The target is the PhnB protein from Bowdeniella, possibly just one domain of it.

Target sequence: MAITTLPQLAFSTNAGEAMDYYHSLLGGELIVTRMGDVFPQATRPDLVARSVLRNSRGIAFEACDDCMTGGKSGNQGESRTSITLAGRAEDEAYLMAFFAALSTEGEVICEYGAQPWGDNFGAVTDKYGNTWNINCTPTGETS

Starting nanobody, numbered sequentially along the chain: QVQLQESGGGLVQPGGSLRLSCAASGTDIRYSELGWYRQAPGKERELVASISSIGVTYYAESVEGRFTISRDNVKNTLYLQMNSLKPEDTAMYYCRDEDSGSWGQGTQVTVSS

In silico complex, binder last:
């Protein structure tokens, strides 16, 4: 048994749409619990109480609408936190497909490319305001 | 309750071709990473090819250029097109749903003159 860490993406009202979008790009299992499923008197029963995405590549994160933090989120205001997906050379084609998809309606912060220390890196803020860093270590190297 | 069923194996001469199929039930493969593995007698099971939910593929060096993995999400089926077959490709071939960890029962491929 082990403790796990799940990054949480906080949204105001569109966590469901965003998690469907990420699911279509990353694959895996998506679980969605809506406010109406948990709170019989919910005024917005369609909002996401909690959603979790997990896949076989080890990617896992969650999302919520109107989270316990008062609804503040990285998709509506200034955020100091981003998610890094760190892979190896064999993951690069998969991660680049994700980066490219996010880039079509998002804002590329750092174009994906080779860095002086030997890794390939890029960063993008997607259409929901969440920032993703993609880092791949070339074959034969370690972090 | 993910169930996977392979078919399409058989006996073929060197240089020949076969197409393996893996029919899935109990899951929607649209969101799955899927793989083909093989196991020759006395050897460990090895990954031959895989395909992500969005079509990103991987091939083992020994089969690259000869084998093609594909998926049909409408038919809920994974495929392996095997061309230019060699005797060393002789093995039991298995499909796997990487996300659930489920395996098929296998289909035998034998390449012999």
């Amino acid at each position: 048994m082990a403790i796990t860490t799940l990054p949480q993406l906080a949204f105001s009202t569109n966590a469901g749409e965003a998690m469907d979008y990420y699911h279509s790009l990353l694959g895996g299992e998506l679980i969605v619990t809506r406010m109406g499923d948990v709170f019989p008197q919910a005024t917005r029963p369609d909002l996401v109480a909690r959603s979790v995405l997990r896949n076989s590549r080890g990617i896992a994160f969650e999302a919520c609408d109107d989270c316990m933090t008062g609804g503040k989120s990285g998709n509506q205001g200034e955020s100091r936190t981003s998610i890094t997906l760190a892979g190896r050379a064999e993951d690069e084609a998969y991660l680049m497909a994700f980066f490219a998809a996010l880039s079509t309606e998002g804002e590329v912060i750092c174009e994906y490319g080779a860095q002086p220390w030997g890794d390939n890196f890029g960063a993008v803020t997607d259409k929901y305001g969440n920032t993703w860093n993609i880092n791949c270590t070339p074959t034969g190297e370690t972090s | 309750q993910v169930q996977l069923q392979e078919s399409g194996g058989g006996l073929v001469q060197p240089g020949g071709s076969l197409r393996l199929s893996c029919a899935a039930s109990g899951t929607d493969i649209r969101y799955s990473e899927l793989g083909w593995y093989r196991q020759a007698p006395g050897k460990e099971r090895e990954l031959v090819a895989s395909i992500s939910s969005i079509g990103v593929t991987y091939y083992a060096e020994s089969v690259e250029g000869r084998f093609t993995i594909s998926r049909d999400n409408v038919k809920n089926t994974l495929y392996l097109q095997m061309n230019s077959l060699k005797p060393e490709d002789t093995a039991m071939y298995y499909c796997r749903d990487e996300d659930s960890g489920s395996w098929g029962q296998g289909t035998q491929v034998t390449v012999s003159s």

All structures and binding outcomes here come from computation, and none has been measured.

What happens to affinity when the binder receives Val56 to Ile in CDR2 and Glu98 to Asp in CDR3? The starting design has no reliable pose, so neither residue has a known partner.

Prediction: Affinity falls, and the starting design is kept. One side chain grows and the other shortens, but the variant has no reliable pose either, so contacts offer no explanation.

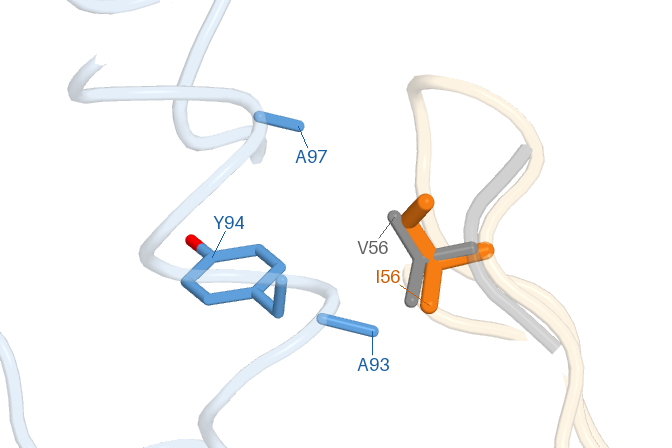
Val56 to Ile near target Ala93, Tyr94 and Ala97, with the old side chain gray, the new one orange and target residues blue. Each close-up shows one of several predicted models, with close polar atoms joined by dashes; the text follows the consensus of the predictions, so the two can differ.

True or false: a variant with Tyr31 to Asn in CDR1 and Ser52 to Asn in CDR2 would outperform the starting design. Neither original residue has established contacts.

Prediction: False, it would underperform, and both edits are dropped. Losing an aromatic ring could cost packing surface, but the binding mode is too uncertain to tell.

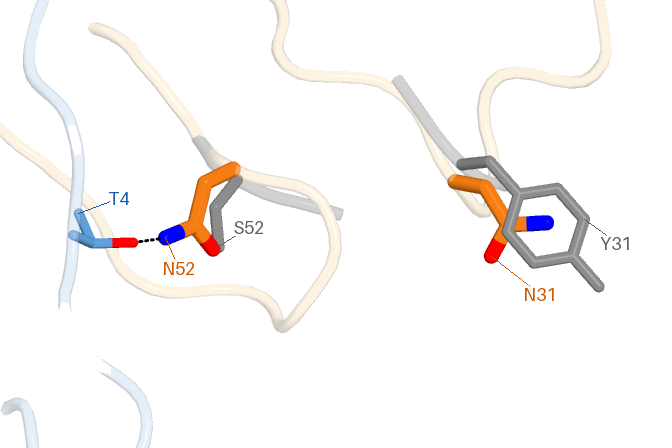
Tyr31 to Asn and Ser52 to Asn with target Thr4, the old binder overlaid on the new pose.

Is a variant with Ser52 to Ile and Tyr58 to Asn, both in CDR2, a poorer binder than the starting design? Again, the old residues have no dependable contacts.

Prediction: No, a roughly equivalent binder, so the starting design stays. Its placement remains unsettled, and the edits could be neutral or could offset each other.

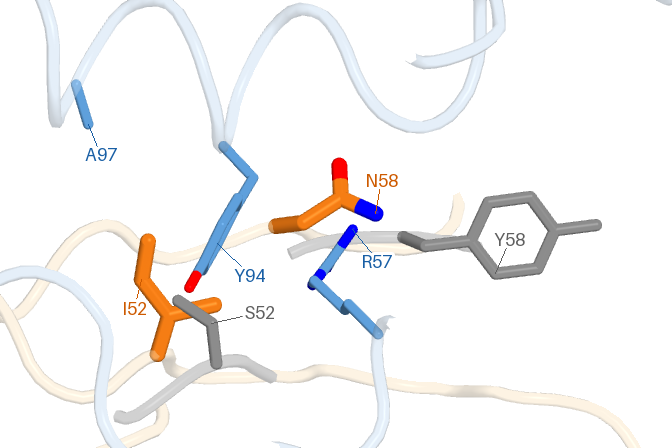
Ser52 to Ile and Tyr58 to Asn near target Arg57, Tyr94 and Ala97.

Could Ser53 to Ala in CDR2, with Glu98 to Ser, weaken the interaction? Neither old side chain has a defined place on the target.

Prediction: Unlikely; the pair should strengthen it, and this becomes the best design so far. A credible pose appears, with Ala53 grazing target Ser24, Leu26 and Gly27, and Ser98 grazing target Ser56. Shedding a hydroxyl and a long charged side chain may ease a close approach, though either edit could be responsible.

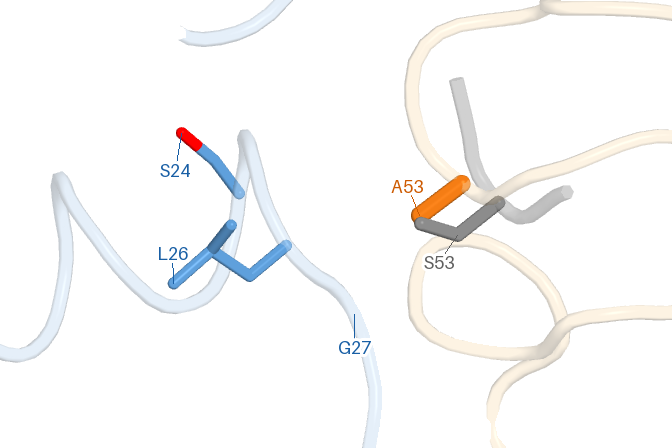
Ser53 to Ala beside target Ser24, Leu26 and Gly27.

How do Ser52 to Ala and Tyr58 to His change affinity? In the best design so far, Ser52 rests against target Tyr94, while Tyr58 makes no consistent contact.

Prediction: They probably raise it greatly, and this variant becomes the best design so far. Ala52 still meets target Tyr94, and the binder's Ile54 now packs against that residue too, while His58 has no lasting partner. A methyl group may suit the aromatic neighbor better than a hydroxyl, but an indirect contribution from His58 cannot be excluded.

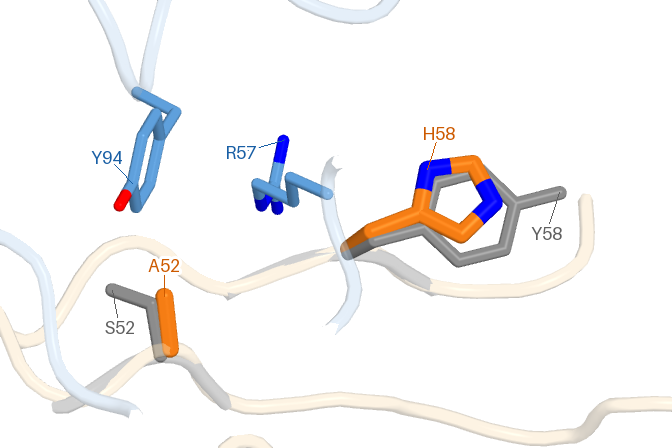
Ser52 to Ala and Tyr58 to His near target Arg57 and Tyr94.

What happens to affinity with Ala52 to Leu and Ala53 to Gly? Ala52 packs against target Tyr94, and Ala53 now brushes target Leu25, Leu26 and Gly27.

Prediction: Affinity falls sharply, and the edits are discarded. The variant has no reliable pose. Leucine may crowd target Tyr94, while glycine may loosen CDR2.

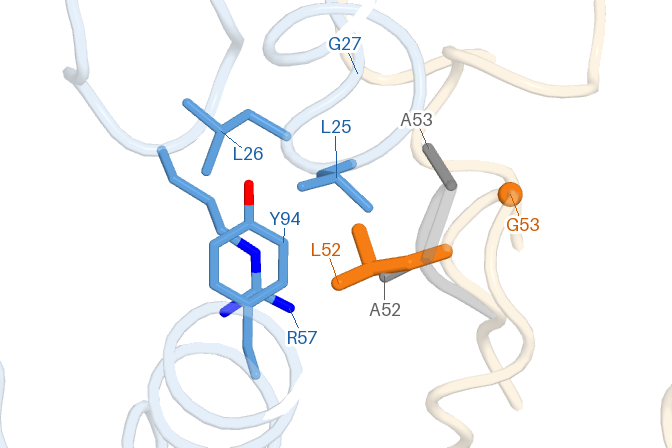
Ala52 to Leu and Ala53 to Gly, overlaid on the earlier pose near target Leu25, Leu26, Gly27 and Tyr94.

True or false: Ala52 to Gly with Ala53 to Gly would outperform the best design so far. These alanines meet target Tyr94 and the Leu25 to Gly27 stretch, respectively.

Prediction: False, it would underperform badly, so both alanines stay. No convincing pose emerges. Adjacent glycines remove two methyl groups and add backbone freedom, which plausibly makes the loop harder to hold in place.

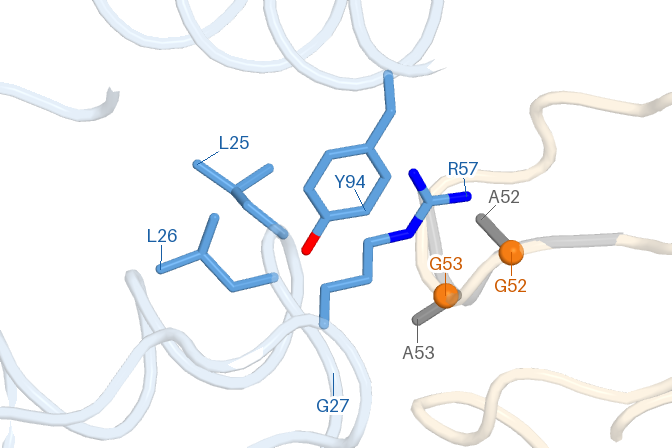
Ala52 to Gly and Ala53 to Gly, overlaid on the earlier pose near target Leu25, Leu26, Gly27 and Tyr94.

Is a variant with Tyr31 to Lys and, in CDR3, Asp99 to Tyr a poorer binder? Tyr31 lies against target His23 and Ser24 and forms a backbone-to-backbone hydrogen bond with target Gly28. Asp99 hydrogen-bonds to target Ser56, including its backbone.

Prediction: Yes, a far poorer binder, and it is set aside. Its placement becomes uncertain. Lysine lacks a flat packing face and tyrosine lacks a compact carboxylate, so two anchors may be disturbed at once.

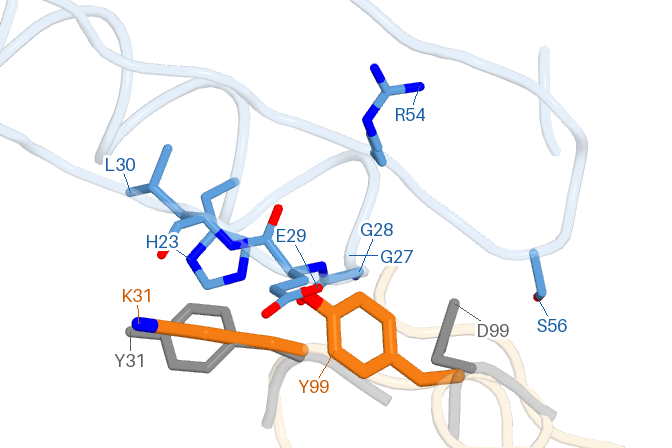
Tyr31 to Lys and Asp99 to Tyr, overlaid on the earlier pose near target His23, Gly28, Glu29 and Ser56.

Could Glu33 to His in CDR1, with Ile54 to Tyr in CDR2, weaken the interaction? Glu33 forms a salt bridge with target Arg57, and Ile54 nestles among target Leu25, Tyr94, Ala97 and Phe98.

Prediction: Yes, the pair likely weakens it severely and is not kept. No dependable pose remains. Histidine gives up the negative charge facing the arginine, and tyrosine may be too large for the hydrophobic patch; their separate costs are unknown.

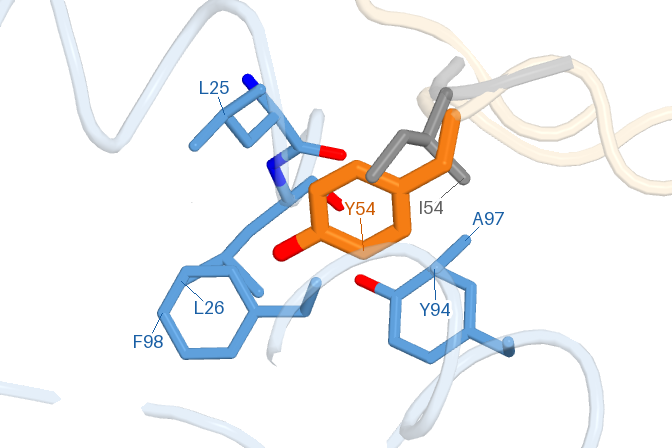
Ile54 to Tyr, overlaid on the earlier pose among target Leu25, Leu26, Tyr94, Ala97 and Phe98.

How do Tyr31 to Leu and Ser98 to Gln change affinity? Tyr31 engages target His23, Ser24 and Gly28, whereas Ser98 only skims target Ser56.

Prediction: They probably lower it greatly, so neither is adopted. Yet Leu31 keeps the same packing partners and backbone hydrogen bond, and Gln98 still skims target Ser56. The contacts do not explain the loss, although leucine may cover this surface less well than a ring.

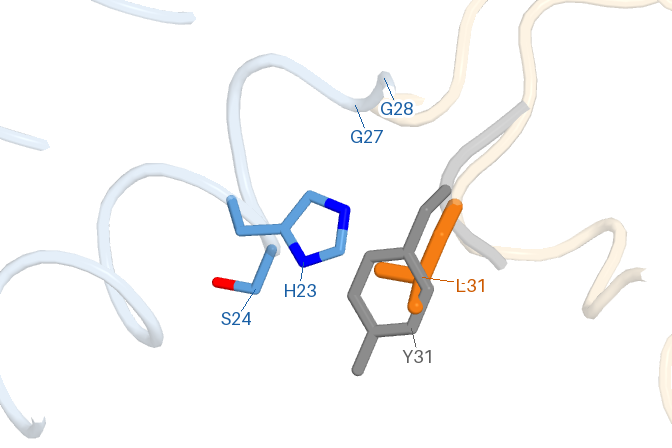
Tyr31 to Leu beside target His23, Ser24, Gly27 and Gly28.

What happens to affinity with Ser98 to Arg and Asp99 to Tyr? Both old residues face target Ser56, the serine lightly and the aspartate through hydrogen bonds.

Prediction: Affinity falls steeply, leaving the best design so far unchanged. Arg98 makes only slight contact with target Ser56. Tyr99 packs against target Gly28, Glu29, Asn55 and Ser56 and hydrogen-bonds to Glu29, but the hydrogen bonds to Ser56 are gone. The wider contact may not repay that loss, and arginine may carry its own cost.

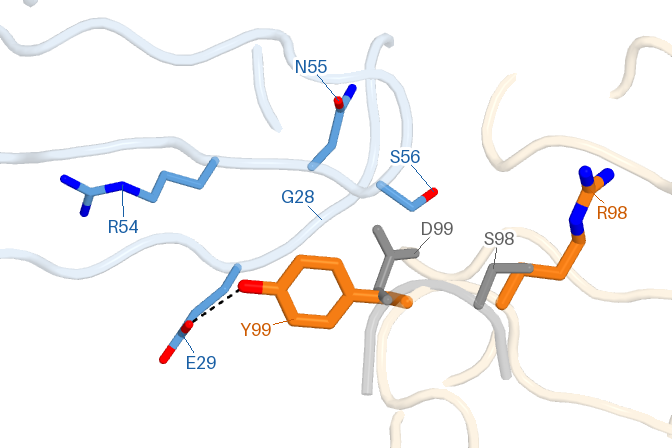
Ser98 to Arg and Asp99 to Tyr near target Gly28, Glu29, Asn55 and Ser56.

True or false: Ala52 to Gly with Ser98 to Thr would outperform the best design so far. Ala52 sits against target Tyr94, and Ser98 grazes target Ser56.

Prediction: False, it would fall far short and is dropped. The model cannot place it reliably. Losing the methyl group against target Tyr94 is a plausible cause, though threonine's extra branch could also interfere.

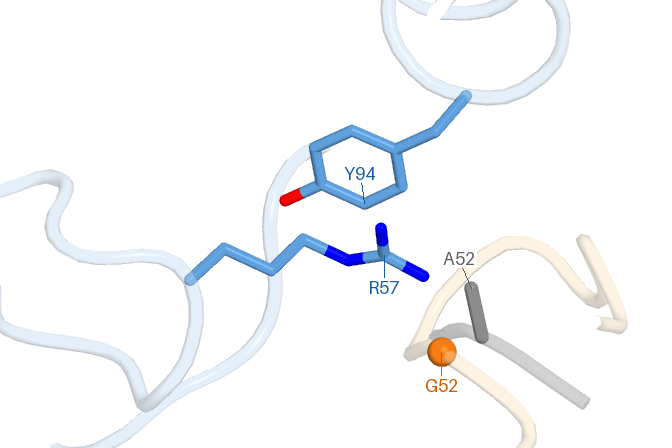
Ala52 to Gly near target Arg57 and Tyr94.

Is a variant with Tyr31 to Leu and Ala53 to Gln a poorer binder? Tyr31 packs against target His23 and Ser24 and bonds to the Gly28 backbone, while Ala53 lightly meets target Leu25, Leu26 and Gly27.

Prediction: Yes, a much poorer binder, and it is not retained. It has no settled pose. Since Leu31 kept its contacts when paired with Gln98, Gln53 may be what unsettles it, perhaps by crowding the end of the target helix.

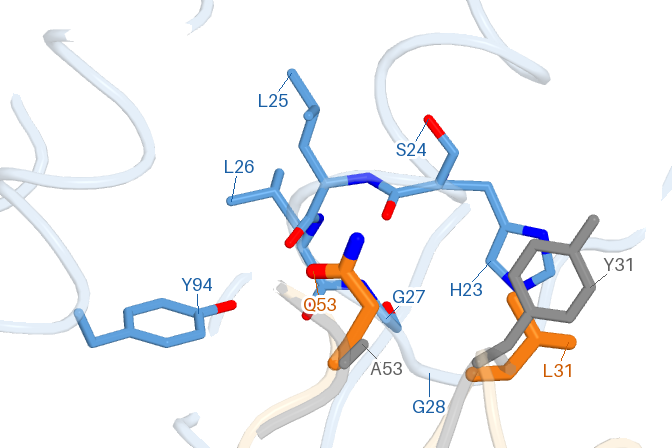
Tyr31 to Leu and Ala53 to Gln, overlaid on the earlier pose along target His23 to Gly28.

Could Val56 to Thr and Asp99 to Ser weaken the interaction? Binder Val56 packs against target Ala93 and Tyr94, and Asp99 hydrogen-bonds to target Ser56.

Prediction: Yes, they likely weaken it considerably, and both are rejected. The pose becomes unreliable. Threonine resembles valine in shape but brings a hydroxyl to a nonpolar contact, and serine may be too short to reproduce aspartate's hydrogen bonds.

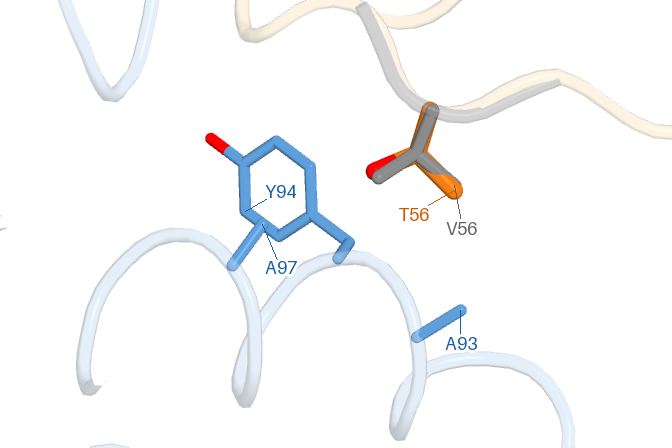
Val56 to Thr, overlaid on the earlier pose beside target Ala93, Tyr94 and Ala97.

How do Ala52 to Ile and Val56 to Gly change affinity? Both old residues rest on target Tyr94, and Val56 also reaches target Ala93.

Prediction: They probably lower it sharply, so neither is carried forward. No trustworthy pose results. Added bulk at one position apparently cannot make up for a side chain removed at another, and may itself obstruct the fit.

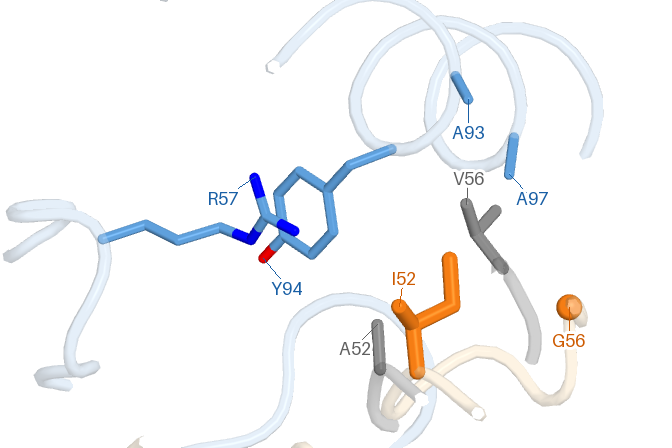
Ala52 to Ile and Val56 to Gly near target Arg57, Ala93, Tyr94 and Ala97.

What happens to affinity with Ala52 to Gly and Ser98 to Glu, which restores the starting residue at 98? Ala52 contacts target Tyr94, and Ser98 brushes target Ser56.

Prediction: Affinity drops heavily, and the best design so far stands. The variant lacks a clear pose, like the others with Gly52. That pattern suggests the methyl group matters, though each also carries a second edit.

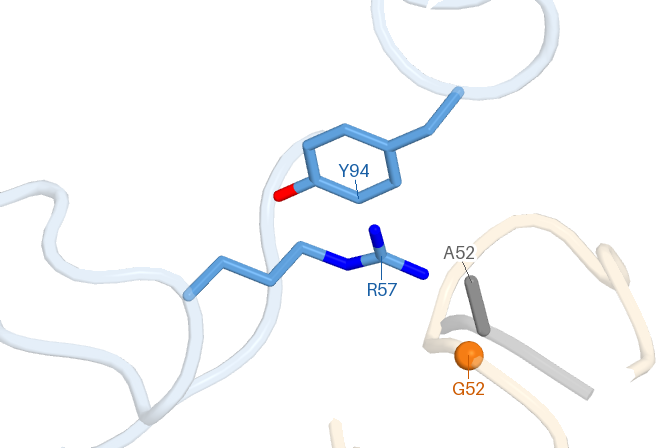
Ala52 to Gly alongside target Arg57 and Tyr94.

True or false: Ala52 to Ile with Ser98 to Glu would outperform the best design so far. The alanine packs against target Tyr94, and the serine lightly touches target Ser56.

Prediction: False, it would underperform by a wide margin and is not kept. Ile52 still meets target Tyr94, Glu98 grazes target Ser56, and Asp99 gains packing against that serine. However, Ile54 loses target Tyr94, and Val56 loses both target Ala93 and Tyr94. The larger Ile52 may prop its neighbors away from the helix, although Glu98 could contribute.

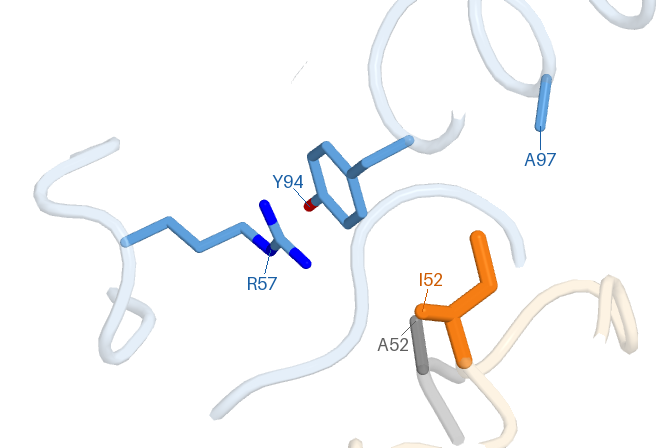
Ala52 to Ile near target Arg57, Tyr94 and Ala97.

The overall best design carries Ser52 to Ala, Ser53 to Ala, Tyr58 to His and Glu98 to Ser. It is predicted to bind far better than the starting nanobody, with a confidently modelled interface.

Final sequence: QVQLQESGGGLVQPGGSLRLSCAASGTDIRYSELGWYRQAPGKERELVASIAAIGVTHYAESVEGRFTISRDNVKNTLYLQMNSLKPEDTAMYYCRDSDSGSWGQGTQVTVSS

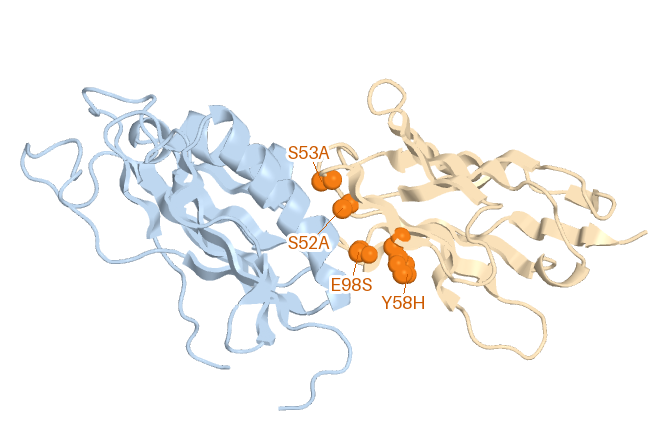
The whole final complex, with the target pale blue, the binder pale orange and side chains that differ from the start shown as orange spheres.

Against this target, the predictions favor a compact nonpolar CDR2. Binder Ala52, Ile54 and Val56 share target Tyr94, with Ile54 also reaching target Leu25, Ala97 and Phe98, and Val56 reaching target Ala93. Around this core, they favor an aromatic residue at binder position 31 against target His23 and Ser24, a glutamate at 33 for target Arg57, and an aspartate at 99 to hydrogen-bond with target Ser56. Small residues, alanine at 53 and serine at 98, suit the lightly touching positions, while His58 has no evident contact role.

The predictions argue against glycine or bulky side chains at binder positions 52 and 53, a large ring at 54, glycine or a polar residue at 56, longer side chains at 98, and giving up the ring at 31 or the acidic groups at 33 and 99. Because every variant carries two edits, these preferences are inferred from pairs and remain uncertain for any single position.